# Refining a helical minibinder against a sigma factor

The target is a sigma factor from Actinomycetes, possibly a single domain of it. Sigma factors are the subunits that guide bacterial RNA polymerase to promoters.

Target sequence: MSRPGPAPDGPGFTDVWRRESPHALAALLRRHGDLADCEDALQEAAAAAAVQWPRDGTPHDPGAWLVRVASRRLLDGV

The binder's site is a helical surface of mixed character. F13, W17, L25, A46, A47, A50 and V51 offer greasy contacts, E39, D40 and E44 carry negative charge, and R18 adds a positive one. T14, S21 and Q43 are polar, and P54 sits at one edge.

The binder is a 68-residue minibinder that meets this surface with its first and third helices.

Starting sequence: MPVSEEIERQLRRAFREMRRVFAGEEDEEEIRRLIERMEELRRRFEEEGLEDLARILREAIEEAREIA

Predicted complex (target, then binder):
């Protein structure tokens, strides 16, 4: 039933960003609470994704990846 | 591949503006201005050999034009 999708490359970054960025931002705000910091961290994670995903492939859960990378940035910056 | 600090800043700005466009918060003239900025940034990425980033911007430009 659940075979890997027919798209060998997976969805492009712009599609993923459109779908996932609101959810990722909300998740960061729950934990951190400062909108400016969360937006900055999320956008840094997005820039890393834009470089990394076309080369290595889109992760299985791109929203969770964005939250994890952005959360790490927030913890290191604090 | 390390991306320069200026390029990273421009990408962050573009991603924020794209989020606003996708949320329907911009009118047609503002969307057209965003498209012009993304085209200029895309050209810079091509000159610097950043083909994957240029492709991302090309796709975003196409989507923004469909909204406008």

Everything said here about structure and binding was inferred by computation; none of it was observed in an experiment. Each design altered the working design, meaning the highest-ranked one so far, and replaced it only if it ranked higher.

## 1. F15→W + I56→M

This pair ranked lower than the starting design, which remained the working design. In helix 1, the binder's F15 sat among the target's F13, W17, A46, A47 and A50, with a backbone hydrogen bond to W17. In helix 3, I56 touched F13 and A50. The variant's binding pose could not be predicted reliably, so its new contacts are unknown. The larger tryptophan may have crowded this pocket, but the pair cannot show which substitution did the harm.

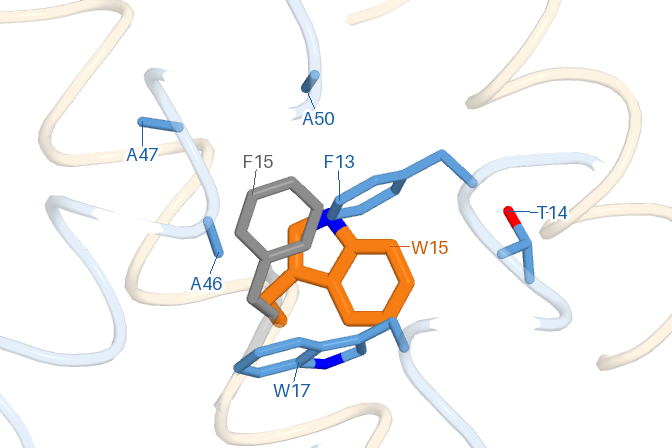
Close-up of F15→W laid onto the earlier pose, with the old side chain gray, the new one orange, and target residues F13, T14, W17, A46, A47 and A50 blue. These views use one predicted model apiece and draw its polar contacts as dashes; some don't hold up in repeat predictions, and the text doesn't count them.

## 2. F22→D

Computed binding went down, and the substitution was dropped. F22, in helix 1, had rested against the target's R18. Aspartate could in principle attract that arginine, yet no dependable pose emerged. The likely cost was the loss of a broad aromatic surface, which a small charged group did not make up for.

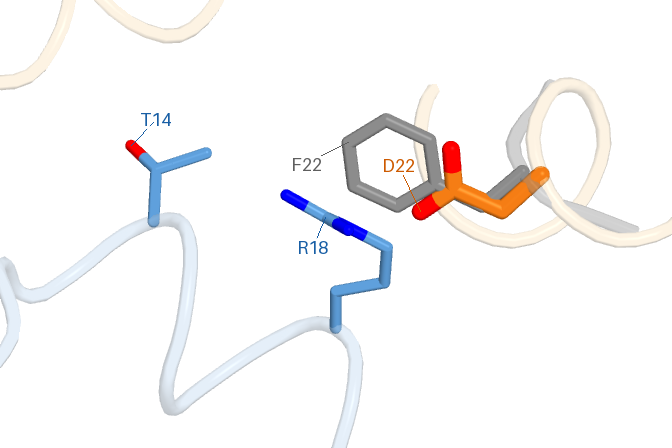
Close-up of F22→D laid onto the earlier pose, beside target residues T14 and R18.

## 3. D52→T

This substitution was computed to be unfavorable, so the starting design stayed in place. D52 lies in helix 3, where it touched the target's P54 at the edge of the site. Threonine gave no trustworthy pose. One contact with a proline does not explain why losing the aspartate mattered.

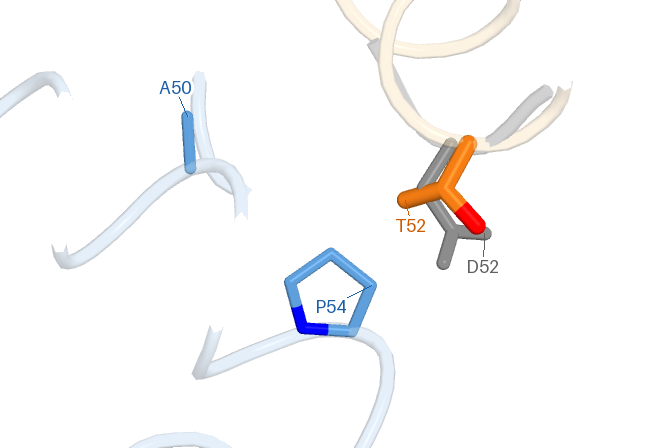
Close-up of D52→T laid onto the earlier pose, near target residues A50 and P54.

## 4. E59→H

The histidine variant underperformed in silico and was not kept. E59, in helix 3, only grazed the target's T14 at this stage, and the model could not place the variant with confidence. So slight a contact leaves the drop unexplained.

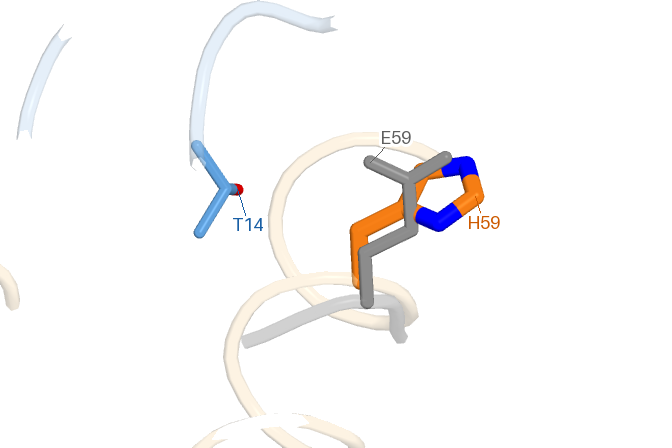
Close-up of E59→H laid onto the earlier pose, beside target residue T14.

## 5. R12→E

The predicted ranking fell, and R12 was retained. This helix 1 residue lay against the target's Q43 and E44, with D40 and E39 nearby. No firm pose was found for the variant. Charge offers a probable reason: glutamate brings a negative group to an already negative patch.

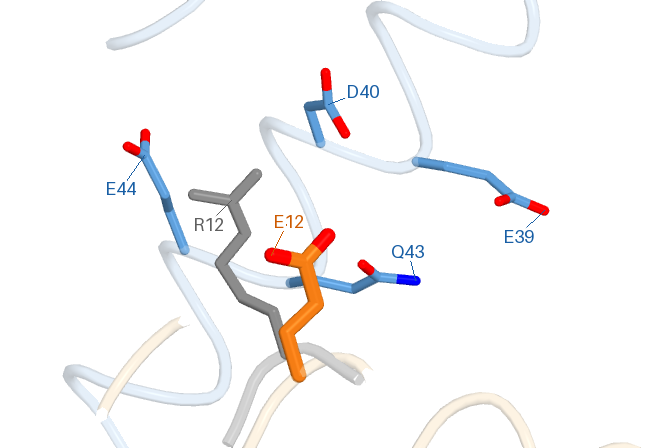
Close-up of R12→E laid onto the earlier pose, near target residues E39, D40, Q43 and E44.

## 6. A60→M

This design ranked far higher and became the working design. A60, in helix 3, had scarcely met the target's T14. Methionine reached F13, T14 and W17. Elsewhere, E59 gained a hydrogen bond to T14, while I56 lost its backbone hydrogen bond to the same residue. The single substitution suggests that a longer, greasy side chain suits the space beside F13 and W17.

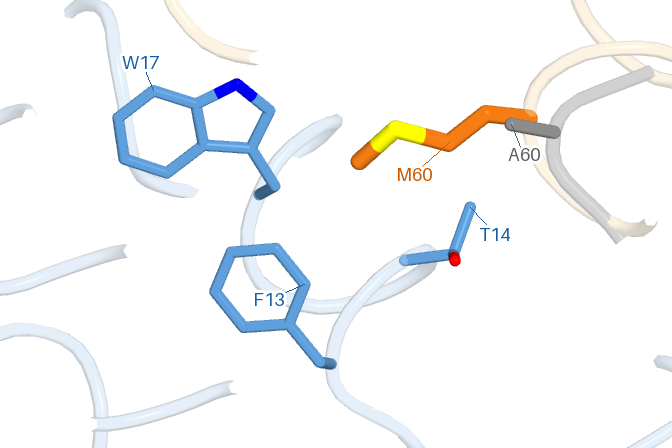
Close-up of A60→M beside target residues F13, T14 and W17.

## 7. L53→V + E59→Q

Together these substitutions ranked far lower, and the working design kept L53 and E59. Both sit in helix 3. Valine only skimmed the target's A50 and V51, which leucine had covered more fully. Glutamine kept the hydrogen bond to T14 but lost the closer packing there. Reduced contact at both positions may have contributed, though their shares cannot be separated.

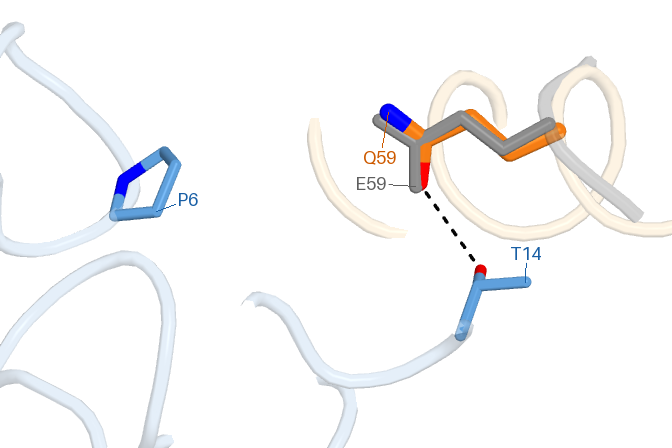
Close-up of E59→Q near target residues P6 and T14.

## 8. E59→L

Computed binding went down sharply, so E59 stayed. In the working design this glutamate both hydrogen-bonded to and lay against the target's T14. Leucine cannot form a side-chain hydrogen bond, a plausible reason for the fall, although the variant had no reliable pose to examine.

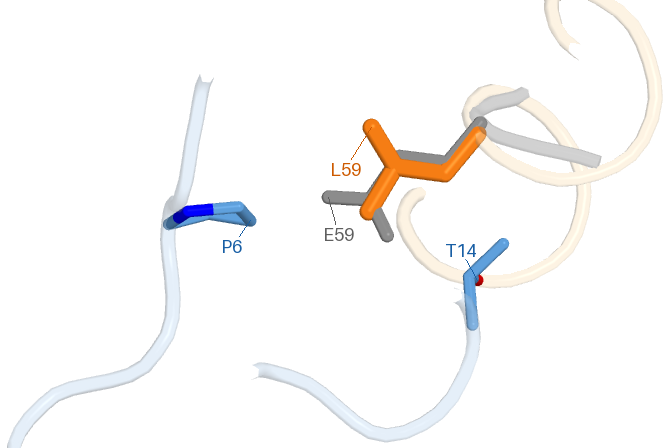
Close-up of E59→L laid onto the earlier pose, near target residues P6 and T14.

## 9. R19→V + D52→N

The pair was computed to be strongly unfavorable and was set aside. In helix 1, R19 ran along the target's W17, S21 and L25 and made a salt bridge with E39; D52 touched P54 from helix 3. Neither new contact could be modeled confidently. Valine is shorter and uncharged, so it could not replace arginine's full role, but the asparagine may also have played a part.

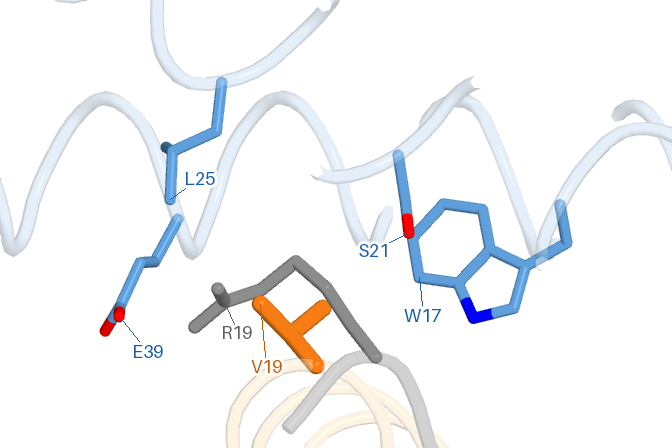
Close-up of R19→V near target residues W17, S21, L25 and E39.

## 10. R12→K

This design ranked higher and was carried forward. Lysine kept the contacts with the target's Q43 and E44 and added a salt bridge with D40. Retaining the positive charge beside this acidic patch probably helped, in line with the lower rank of glutamate at the same position.

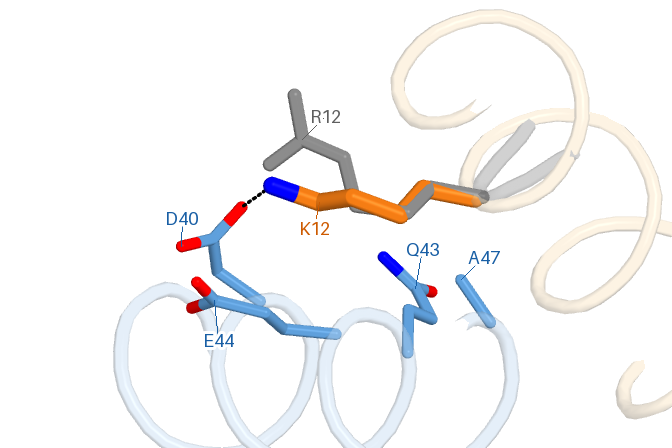
Close-up of R12→K near target residues D40, Q43, E44 and A47.

## 11. R19→N + F22→L

The two substitutions ranked far lower, leaving the working design unchanged. Asparagine gave up the salt bridge with the target's E39 and only brushed W17 and Q43, while L22 made little contact with R18. The disturbance spread: F15 lost its backbone hydrogen bond to W17, and M60 lost contact with F13 and T14. Two shorter side chains in helix 1 may have loosened the fit, but neither can be blamed alone.

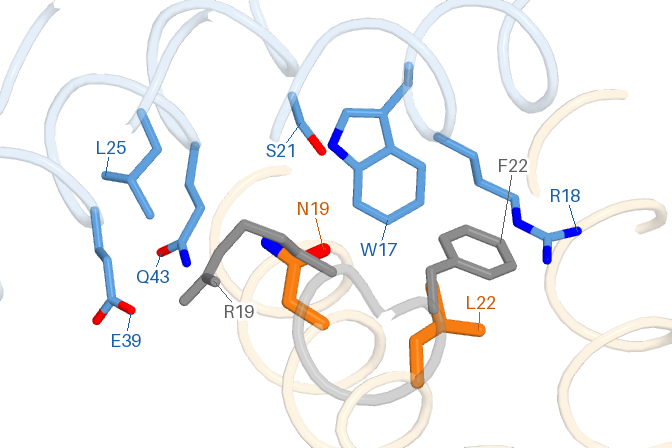
Close-up of R19→N and F22→L near target residues W17, R18, S21, L25, E39 and Q43.

## 12. R19→A

On its own, this substitution greatly underperformed in silico, and R19 was kept. Alanine still met the target's W17 but lost S21, L25 and the salt bridge with E39. M18 picked up a contact with W17, yet F15's backbone hydrogen bond to W17 disappeared, as did E59's packing against T14 and M60's against F13. The small side chain probably left too much of this surface uncovered.

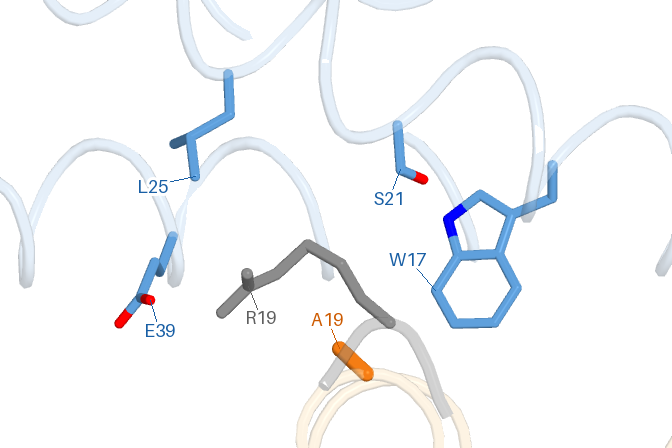
Close-up of R19→A near target residues W17, S21, L25 and E39.

## 13. F15→M

Here the predicted ranking dropped steeply, so the phenylalanine remained. F15 still sat among the target's F13, W17, A46, A47 and A50. Methionine is greasy but not aromatic, and no confident placement was found for it. Greasiness alone therefore seems insufficient at this position.

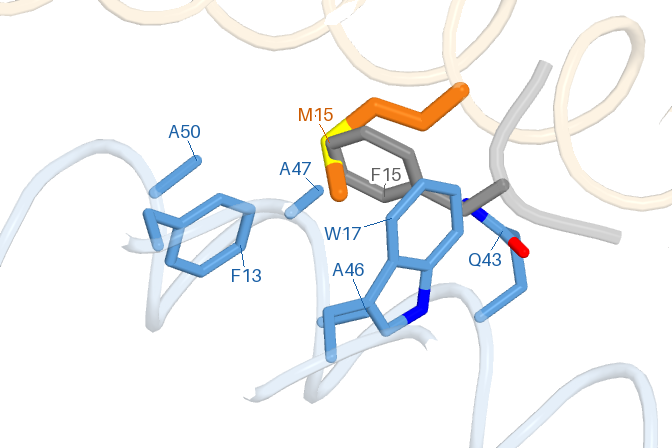
Close-up of F15→M near target residues F13, W17, Q43, A46, A47 and A50.

## 14. K12→M + E63→D

This pair ranked far lower and was rejected. M12 still touched the target's Q43 and E44 but lost the salt bridge with D40. In helix 3, D63 preserved the salt bridge with R18, and L11 lost its contact with A47. The missing positive charge at position 12 is a likely contributor, though the change at 63 prevents a firm assignment.

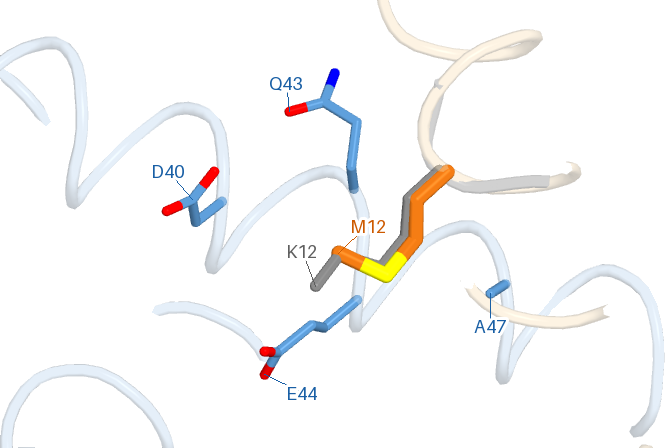
Close-up of K12→M near target residues D40, Q43, E44 and A47.

## 15. E8→L + F22→Y

Computed binding went up, and both substitutions entered the working design. In helix 1, E8 had placed a negative charge near the target's E44; leucine removed it and lightly met A47. Y22 kept the contact with R18 and added W17. Relief of like-charge repulsion and the retained aromatic ring could both have helped, in unknown proportion.

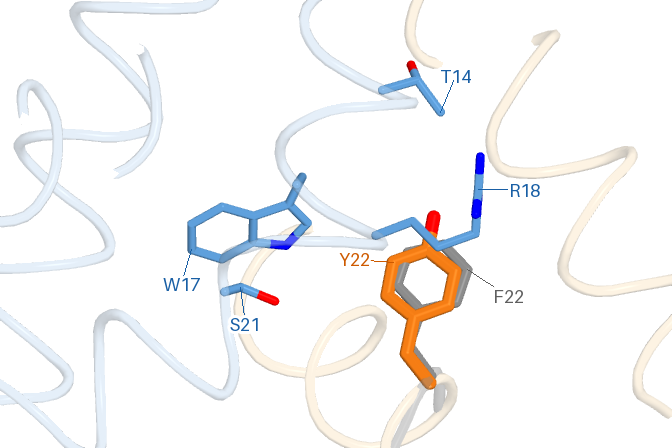
Close-up of F22→Y near target residues T14, W17, R18 and S21.

## 16. R19→F + R55→Q

This design ranked about level with the working design, which was left as it was. F19 gave up the salt bridge with the target's E39 but covered W17, S21, P22 and L25. Position 55, in helix 3, had no steady contact before or after, while V3 gained one with V51. Broad aromatic contact may have offset the lost charge pairing.

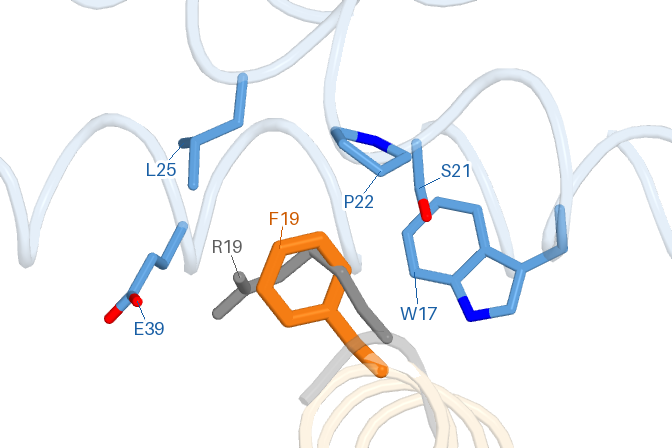
Close-up of R19→F near target residues W17, S21, P22, L25 and E39.

## 17. I56→L + R55→H

The pair was computed to be highly unfavorable, and I56 and R55 were retained. I56 contacted the target's F13 and A50, whereas R55 had no lasting contact. Without a reliable pose for the variant, the contacts cannot say whether leucine's different shape, the histidine, or both caused the fall.

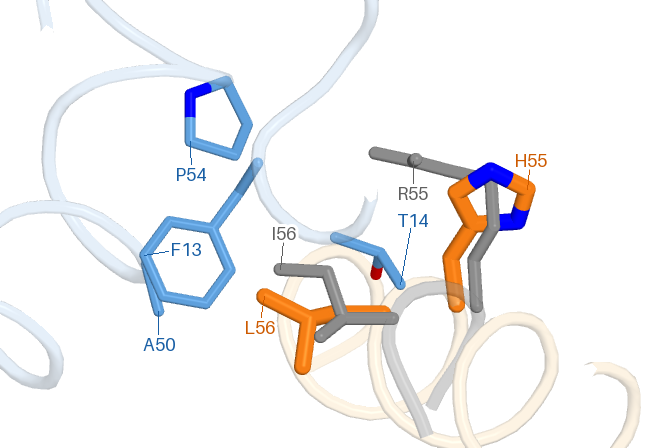
Close-up of I56→L and R55→H near target residues F13, T14, A50 and P54.

## 18. E5→P + L53→V

These substitutions ranked higher together and were adopted. P5, in helix 1, made no steady contact, as E5 had not. V53 kept A50 but lost V51, and F15 lost A47. Meanwhile M1 reached both A47 and V51, which may have compensated, although neither substitution can be credited separately.

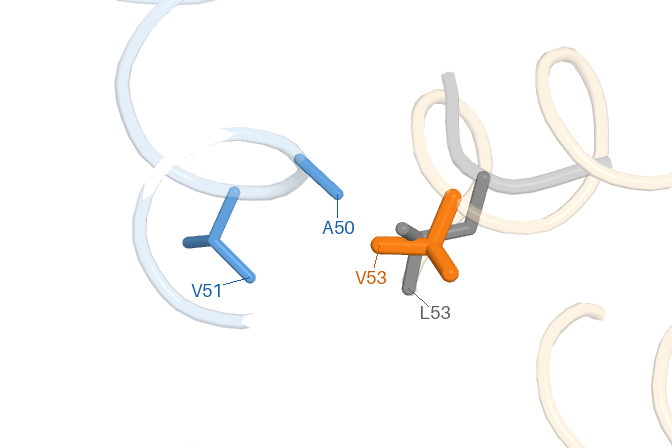
Close-up of L53→V near target residues A50 and V51.

## The resulting design

This last design was the best overall and was predicted to rank far above the starting design, with a confidently modeled interface.

Final sequence: MPVSPEILRQLKRAFREMRRVYAGEEDEEEIRRLIERMEELRRRFEEEGLEDVARILREMIEEAREIA

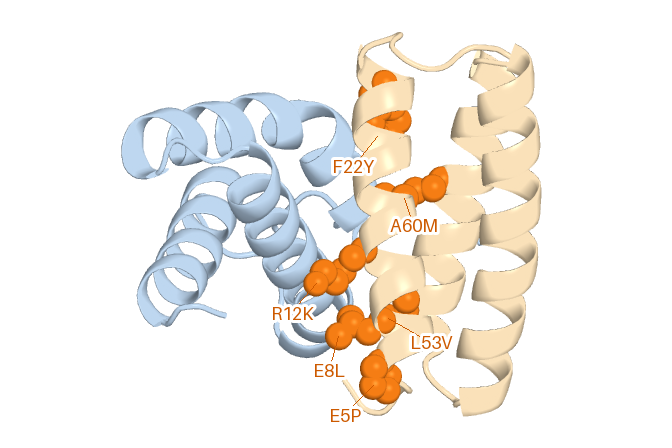
The whole final complex, with the target pale blue, the binder pale orange, and side chains that differ from the start shown as orange spheres.

## What this target wants from a binder

The predictions favor a greasy core edged with well-placed charge. At position 15, they favor phenylalanine against the target's F13, W17 and alanines: methionine alone fell far behind, and tryptophan fell in a pair. Position 60 favors methionine over alanine, reaching F13, T14 and W17. I56 is best kept, though both alternatives were tested only in pairs.

Position 12 favors a positive side chain facing D40 and E44, with lysine ahead of arginine and glutamate disfavored. Position 19 needs reach across W17, S21 and L25. Arginine adds a salt bridge with E39, phenylalanine roughly held level in a pair, and alanine was far too small.

An aromatic residue seems to suit position 22, while aspartate there is best avoided. E59 appears valuable beside T14, since histidine and leucine both ranked lower. D52 is also worth keeping, for reasons the contacts do not reveal. Valine at 53 remains uncertain, having appeared in one pair that fell and another that rose.